Researcher: One arginine on a target helix stands out at this site, because two of a nanobody's three binding loops reach it. The target is phosphopantetheine adenylyltransferase from the aphid symbiont Buchnera aphidicola, an enzyme of coenzyme A synthesis. These are the starting sequences, with residues numbered sequentially along each chain.

Target: MNKTAIYPGTFDPITYGHLDIITRATKIFDSITIAISNNFTKKPIFNLKERIELTRKVTLHLKNVKKILGFNDLLANLAKKEKANILIRGVRTIFDFDYEIKLAAINKQIYPDLDSIFLLSSKEVSFISSSFVKEIAKYKGDIKPYLPKEAHSALLRKLNNDSIK
Starting nanobody: QVQLQESGGGLVQAGGSLRLSCAASGSVSGINVTDWDRQAPGKQRELVATIYRDGSTEYADSVKGRFTISRDNAKNTVYLQMNSLKPEDTAVYYCNAFKELAEYVYRPYWGQGTQVTVSS

A model of the two together, with the target as the first chain:
């Protein structure tokens, strides 16, 4: 049975933390859908099309990534629409886990055939979040260790070209 | 489904030129982005050039000014004109397409690659 796994997130932008989880998922699942949230409440620095394009560029070498999509819905509804049985969640710290367990329970009530799988980031990248990286970049810190090449270049251009200067 | 076939690779001396072609067939409507990337032996794949549906283009810094990506919509073919070739341009060149299935829903397709060898 071929199972489609969905890896949802904001990806603003995609980081080595995200890429670590996607790479681990490709060793488990033959078909990965990366689902990019169109969540305006976080006020992302990149619009949805930009985040999709960056994710494409960064994951070109991962043939198991079969689809990249944007969504604005509950995760369980997205999974049902995509006929996916697995949500992939990255866990960076123990403090994330309480929230993720509650979310998984709610999602399973909505879509009983859906299971959540939690993948632990490697120690080297577990602290990396888009928010962390954007904060470092705002103060002109070196962000090359945290972002794939294309995402790194895009963030520098965005911060240099926007009124954030 | 979309099938991509690269051609135009070969052996060329440094300073020379080659033109790569990527012919798309099958259900080609909805292709939003086409890329050329390359992989040299023992190295990771590198994005070289991109052309979008609106005709805008992007290039890696390593090829900017030397390579030109273009499209012939009548032939469903994307070209990579490679001028002033250097030995470090030696690689297998791959064509990739990113097809829009619906608003904000995309599927990638990959070609099989064509070898480019640049001799000193």
């Amino acid at each position: 049975m071929n199972k489609t796994a969905i890896y949802p997130g904001t990806f603003d932008p995609i980081t080595y933390g995200h890429l670590d989880i996607i790479t681990r998922a490709t060793k488990i699942f033959d078909s990965i859908t990366i689902a990019i949230s169109n969540n305006f409440t976080k006020k992302p620095i990149f619009n949805l099309k930009e985040r999709i394009e960056l994710t494409r560029k960064v994951t070109l070498h991962l043939k198991n990534v079969k689809k990249i999509l944007g969504f604005n819905d509950l995760l369980a509804n997205l999974a049902k629409k995509e006929k996916a049985n697995i949500l992939i969640r990255g866990v960076r710290t123990i403090f994330d886990f309480d929230y993720e367990i509650k979310l998984a329970a709610i999602n399973k009530q909505i879509y009983p055939d859906l299971d959540s799988i939690f993948l632990l980031s490697s120690k080297e990248v577990s602290f990396i979040s888009s928010s962390f990286v954007k904060e470092i970049a705002k103060y002109k810190g070196d962000i090359k260790p945290y972002l794939p090449k294309e995402a790194h270049s895009a963030l520098l251009r965005k911060l240099n070209n926007d009124s954030i200067k | 489904q979309v099938q991509l076939q690269e051609s135009g690779g070969g052996l060329v001396q440094a300073g020379g030129s080659l033109r790569l072609s990527c012919a798309a067939s099958g259900s080609v409507s909805g292709i939003n982005v086409t890329d050329w990337d390359r992989q040299a032996p023992g190295k990771q794949r590198e994005l070289v050039a991109t052309i979008y549906r609106d005709g805008s283009t992007e290039y890696a810094d390593s090829v900017k000014g030397r390579f030109t990506i273009s499209r012939d919509n009548a032939k469903n073919t994307v070209y990579l004109q490679m001028n002033s070739l250097k030995p470090e341009d030696t690689a297998v060149y791959y064509c990739n397409a990113f097809k829009e299935l619906a608003e904000y829903v995309y599927r990638p397709y990959w070609g099989q690659g064509t070898q480019v060898t640049v001799s000193s």

What surrounds that arginine?

Modeller: It is the target's Arg56. In the starting model, the binder's Asp35 forms a salt bridge with it, while Val33 and Phe98 pack against it. Nearby, Tyr104 and Tyr106 pair backbone to backbone with the target strand at Gly70 and Ile68. Lysines dominate the rest of the site, with a few acids such as Glu53 and Glu82. The structures and the binding outcomes discussed here are all computed predictions, not measurements, and experiments would be needed to confirm them.

Researcher: Start in the third loop, CDR3, with p.Val105Glu. The valine packs on the target's Lys67 and Leu69. What does an acid do there?

Modeller: The design ranks better than the starting nanobody, so it becomes the template. Glu105 keeps both contacts and adds a salt bridge with Lys67, though it also sits near the target's Glu82, a like charge. The likely gain is the pairing of opposite charges.

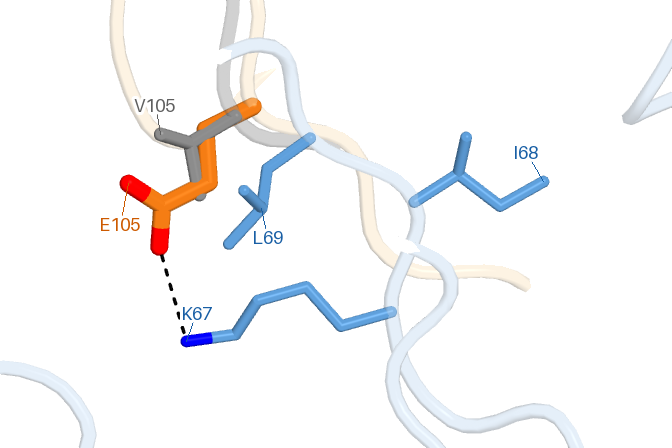
Close-up of p.Val105Glu, with the old side chain in gray, the new one in orange and the target's Lys67, Ile68 and Leu69 in blue. These views use one predicted model apiece and draw its polar contacts as dashes; the text goes by what most predictions agree on, which may be fewer bonds.

Researcher: Next door is p.Tyr104Val. The tyrosine packs on the target's Leu48, Lys49 and Ile52, and its backbone bonds with Gly70.

Modeller: Computed binding goes down sharply, and the template stays as it is. The model finds no placement it can trust, so there are no new contacts to read. Valine is much smaller and has no ring, which probably leaves the helix side poorly covered.

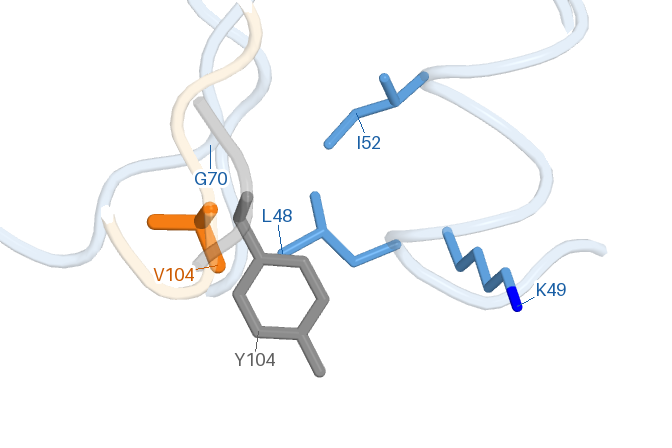
Close-up of p.Tyr104Val beside the target's Leu48, Lys49, Ile52 and Gly70.

Researcher: Now a pair, p.Asp35Tyr/p.Leu101Ile. Asp35, in CDR1, holds the salt bridge with the target's Arg56, and Leu101, in CDR3, has only marginal contact with Lys67.

Modeller: The pair is predicted to be beneficial, and both mutations enter the template. Tyr35 packs on Arg56 in place of the salt bridge, Val33 loses its contact with that arginine, and Ile101 remains marginal. An aromatic ring can stack on an arginine, which may compensate for the lost charge pair, but the two mutations are never separated.

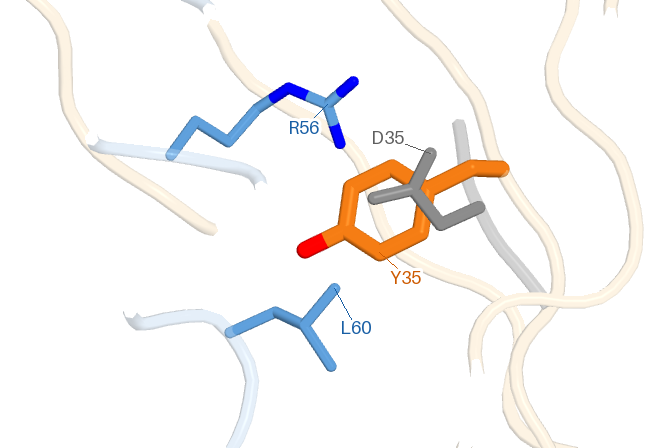
Close-up of p.Asp35Tyr near the target's Arg56 and Leu60.

Researcher: Does position 35 need that ring? Consider p.Tyr35Ile, which replaces the tyrosine packed on the target's Arg56.

Modeller: It is computed to be strongly unfavorable, so Tyr35 stays. No reliable pose emerges. Isoleucine offers Arg56 neither a ring nor a charge, a plausible reason for the drop.

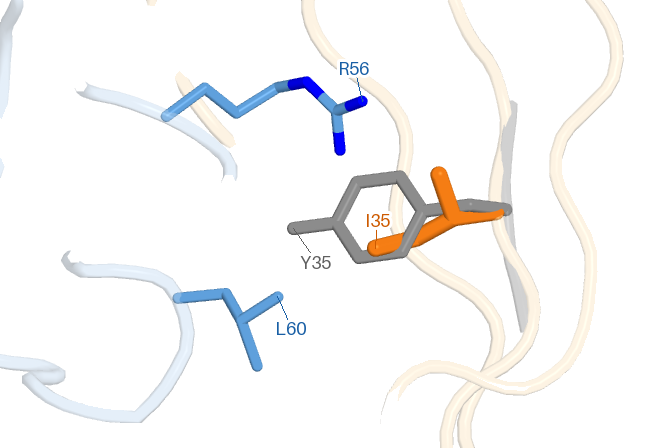
Close-up of p.Tyr35Ile laid onto the earlier design's pose, with the target's Arg56 and Leu60.

Researcher: Back to position 105, with p.Glu105Lys. The glutamate pairs with the target's Lys67, packs on Lys67 and Leu69, and lies near Glu82.

Modeller: This design ranks far worse, and the template keeps Glu105. Its binding mode is not predicted with confidence. A lysine could in principle suit Glu82, but it also places a positive charge by Lys67, and that repulsion is the likelier problem.

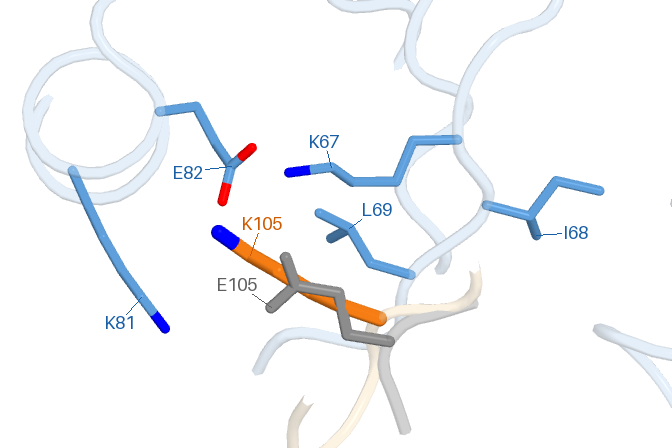
Close-up of p.Glu105Lys laid onto the earlier design's pose, with the target's Lys67, Ile68, Leu69, Lys81 and Glu82.

Researcher: Then p.Arg107Trp. This CDR3 arginine packs on the target's Lys67 despite the like charge.

Modeller: The mutation is predicted to be highly deleterious, and Arg107 remains. Removing an apparent repulsion does not help here. With no dependable pose for Trp107, the contacts leave the result unexplained.

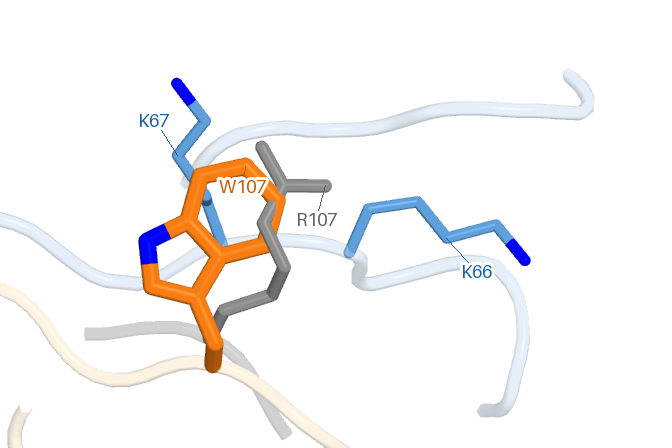
Close-up of p.Arg107Trp near the target's Lys66 and Lys67.

Researcher: In CDR2, p.Tyr52Glu. The tyrosine hydrogen-bonds to the target's Glu53 and packs on it.

Modeller: Computed binding falls a long way, so Tyr52 is retained. The model does show Glu52 in a salt bridge with Arg56, and Val33 packs on that arginine again. However, Tyr35 lets go of it, and both contacts with Glu53 vanish. An acid is a poor replacement beside Glu53, which probably outweighs the new salt bridge.

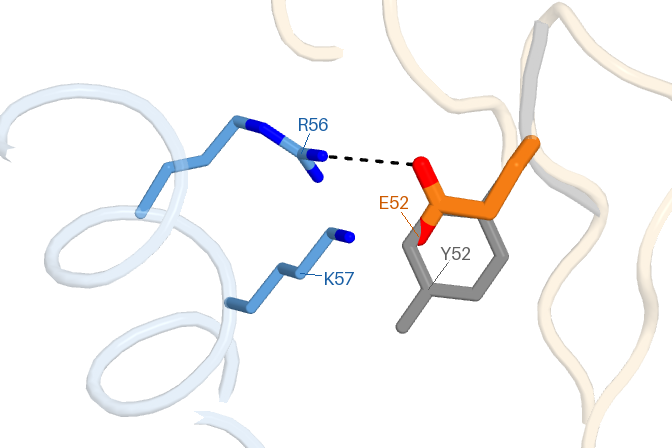
Close-up of p.Tyr52Glu, with the old binder laid onto the new pose and the target's Arg56 and Lys57 drawn.

Researcher: Position 35 again, with p.Tyr35Arg in place of the ring on the target's Arg56.

Modeller: The design ranks much worse and is set aside. The prediction gives no firm position for Arg35. Facing one arginine with another invites charge repulsion, the simplest explanation.

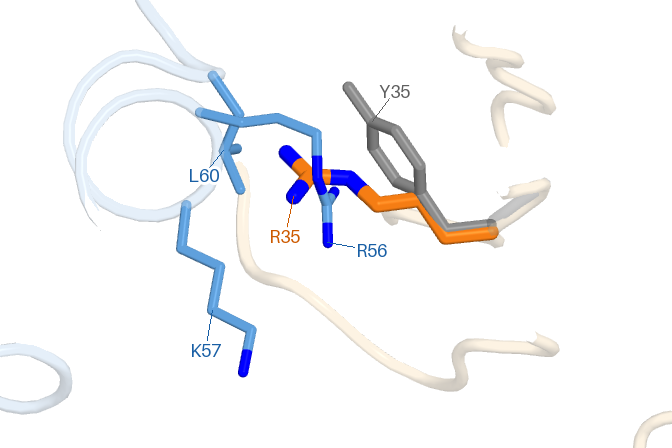
Close-up of p.Tyr35Arg laid onto the earlier design's pose, with the target's Arg56, Lys57 and Leu60.

Researcher: Another pair, p.Glu58Gln/p.Glu105Leu. Glu58, in CDR2, has a salt bridge with the target's Lys57; Glu105 has one with Lys67 and also packs on Leu69.

Modeller: Together they are computed to be very unfavorable, and neither is kept. The pose is not credible enough to interpret. The pair removes two negative charges from a lysine-rich surface, which may be the cause, but the design cannot say which loss matters more.

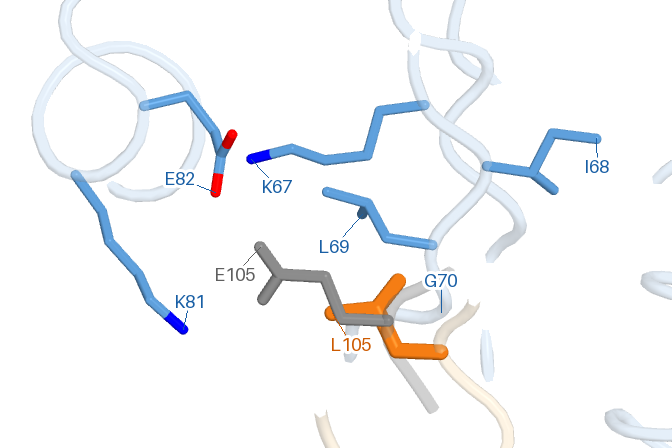
Close-up of p.Glu105Leu laid onto the earlier design's pose, with the target's Lys67, Ile68, Leu69, Gly70, Lys81 and Glu82.

Researcher: What about p.Phe98Gln/p.Tyr106Phe? Phe98 packs on the target's Ile52, Arg56 and Ile68. Tyr106 packs on Ile52 and bonds backbone to backbone with Ile68.

Modeller: Computed binding drops heavily, and the template is unchanged. Neither new residue can be placed with confidence. Putting polar glutamine where a phenylalanine meets two isoleucines could well hurt, although this pair alone does not isolate it.

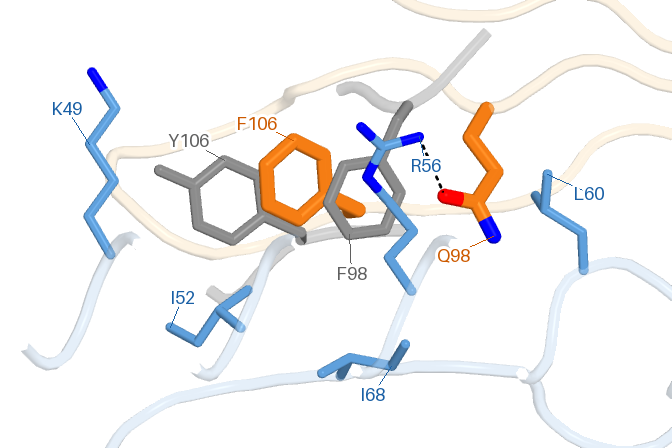
Close-up of p.Phe98Gln/p.Tyr106Phe, with the target's Lys49, Ile52, Arg56, Leu60 and Ile68.

Researcher: And p.Tyr35Trp/p.Glu105His? That changes the ring on the target's Arg56 and the acid paired with Lys67.

Modeller: The pair is predicted to be severely deleterious, so Tyr35 and Glu105 both stay. Again there is no trustworthy pose. Losing the negative charge beside Lys67 is one likely contributor; whether tryptophan would work alone at 35 remains open.

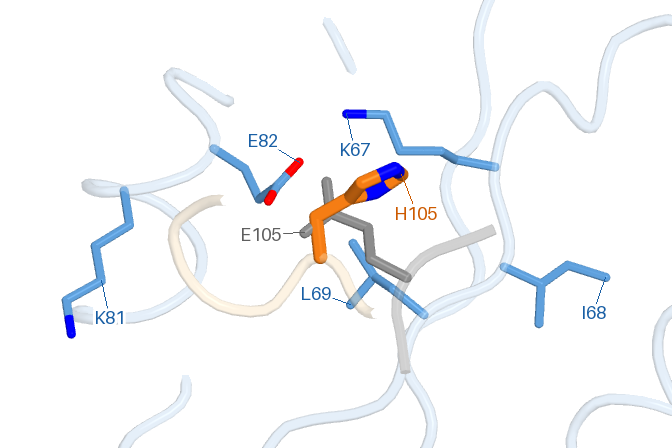
Close-up of p.Glu105His, with the target's Lys67, Ile68, Leu69, Lys81 and Glu82.

Researcher: Next, p.Tyr104Arg/p.Tyr106Arg. Tyr104 covers the target's Leu48, Lys49 and Ile52, Tyr106 also packs on Ile52, and both backbones pair with the strand.

Modeller: It ranks far below the template, which keeps both tyrosines. The model cannot settle on an interface. Two added positive charges fit badly with a greasy patch bordered by lysine, though their separate effects are unknown.

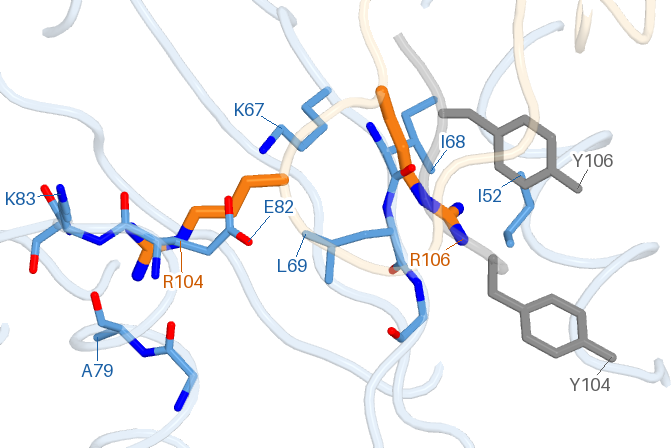
Close-up of p.Tyr104Arg/p.Tyr106Arg laid onto the earlier design's pose, with target residues including Ile52, Lys67, Ile68, Leu69 and Gly70.

Researcher: Would a larger ring serve at 98? In p.Phe98Trp, the phenylalanine being replaced packs on the target's Ile52, Arg56 and Ile68.

Modeller: Computed binding goes down by a large margin, and Phe98 stays. Trp98 still packs on Arg56 and Ile68 and gains Leu60, but loses Ile52. Elsewhere, Arg45 gains packing on Lys63 and Trp110 on Lys66, while Tyr35 leaves Arg56 and Tyr52 leaves Glu53. The bulkier side chain may disturb its neighbors' fit.

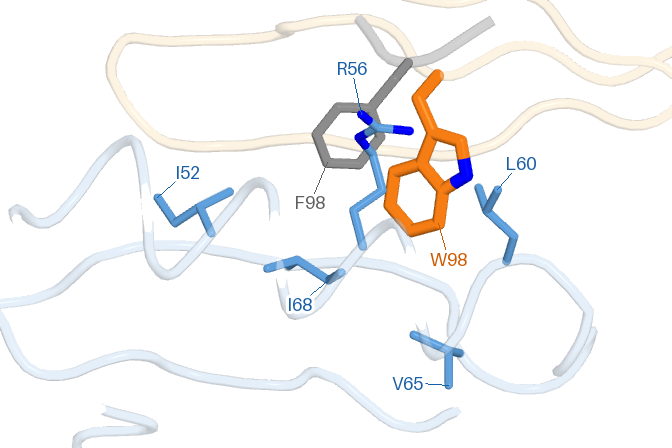
Close-up of p.Phe98Trp, with the target's Ile52, Arg56, Leu60, Val65 and Ile68.

Researcher: At the end of CDR3, p.Pro108Phe. The proline packs only on the target's Lys66.

Modeller: This mutation is computed to be favorable and joins the template. Phe108 packs on Arg56, Leu60, Val65, Lys66 and Ile68, and its backbone bonds with that of Lys66. Val33 also regains Arg56, and Trp110 packs on Lys66. The large hydrophobic ring probably helps by covering more of the mostly nonpolar surface there.

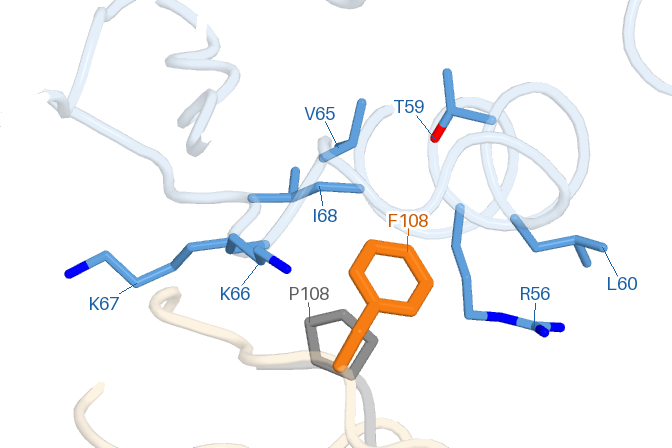
Close-up of p.Pro108Phe, with the target's Arg56, Thr59, Leu60, Val65, Lys66, Lys67 and Ile68.

Researcher: On this template, take p.Tyr106Phe alone. The tyrosine packs on the target's Ile52 and pairs through its backbone with Ile68.

Modeller: It ranks worse, though not drastically, and Tyr106 is kept. Phe106 retains both listed contacts, so they do not account for the drop. The only chemical difference is the lost hydroxyl, whose role the model leaves unclear.

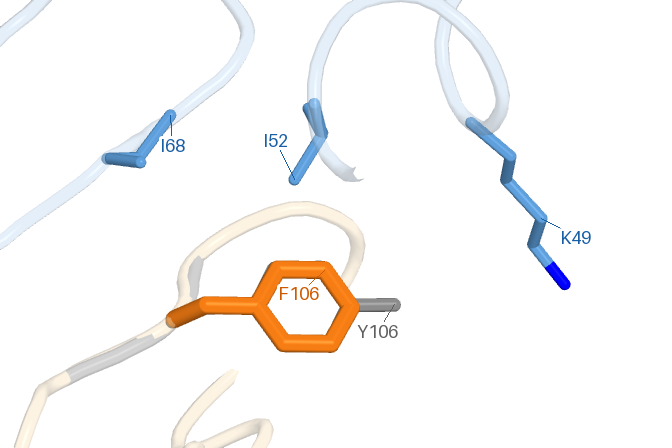
Close-up of p.Tyr106Phe, with the target's Lys49, Ile52 and Ile68.

Researcher: And p.Phe108Leu, replacing the ring that packs on the target's Arg56, Leu60, Val65, Lys66 and Ile68?

Modeller: It is predicted to be strongly deleterious, and Phe108 stays. Leu108 keeps the backbone bond and packing with Lys66 but loses the other four residues. A smaller side chain without a ring probably covers too little.

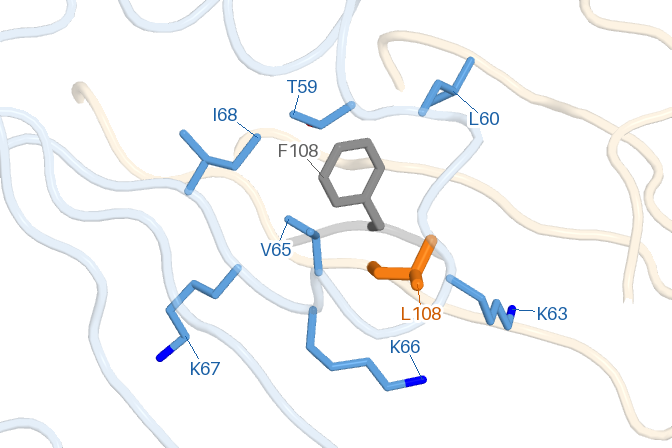
Close-up of p.Phe108Leu, with the target's Thr59, Leu60, Lys63, Val65, Lys66, Lys67 and Ile68.

Researcher: With no mutations left to consider, which design stands as the overall best?

Modeller: The template carrying p.Val105Glu/p.Asp35Tyr/p.Leu101Ile/p.Pro108Phe. It ranks far better than the starting nanobody, and its interface is predicted with confidence.

Final nanobody: QVQLQESGGGLVQAGGSLRLSCAASGSVSGINVTYWDRQAPGKQRELVATIYRDGSTEYADSVKGRFTISRDNAKNTVYLQMNSLKPEDTAVYYCNAFKEIAEYEYRFYWGQGTQVTVSS

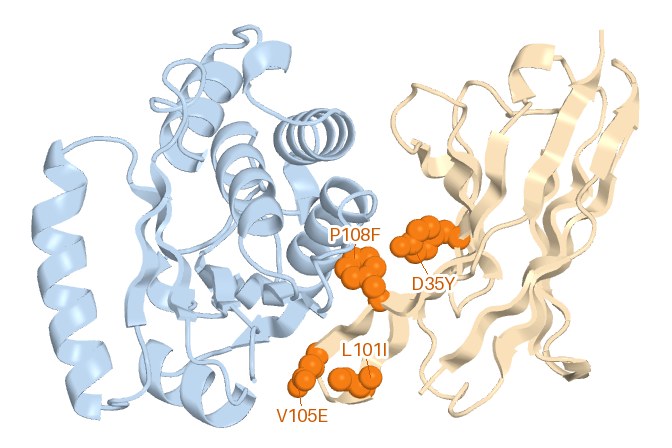
The whole final complex, with the target in pale blue, the binder in pale orange and the side chains that differ from the start as orange spheres.

Researcher: So what does this target want from a binder?

Modeller: The predictions favor aromatic side chains around Arg56 and the neighboring helix and strand. Tyr104 and Phe98 carry much of that surface: valine is disfavored at 104, and even tryptophan is at 98. Phe108 adds broad cover that leucine does not match. Tyr106 is preferred over phenylalanine, for reasons the contacts do not show.

At 35, tyrosine is favored over isoleucine or arginine; its advantage over the original aspartate comes with Leu101Ile, so the credit is shared. At 105, glutamate suits Lys67, and lysine is to be avoided. Glu58 faces Lys57 and looks worth keeping, though it is tested only in a pair. Tyr52 should stay beside Glu53, where an added acid is costly.

Arg107 is the caution: it sits near a lysine, yet tryptophan is predicted to be much worse. Matching charges is a useful guide here, but it does not explain everything.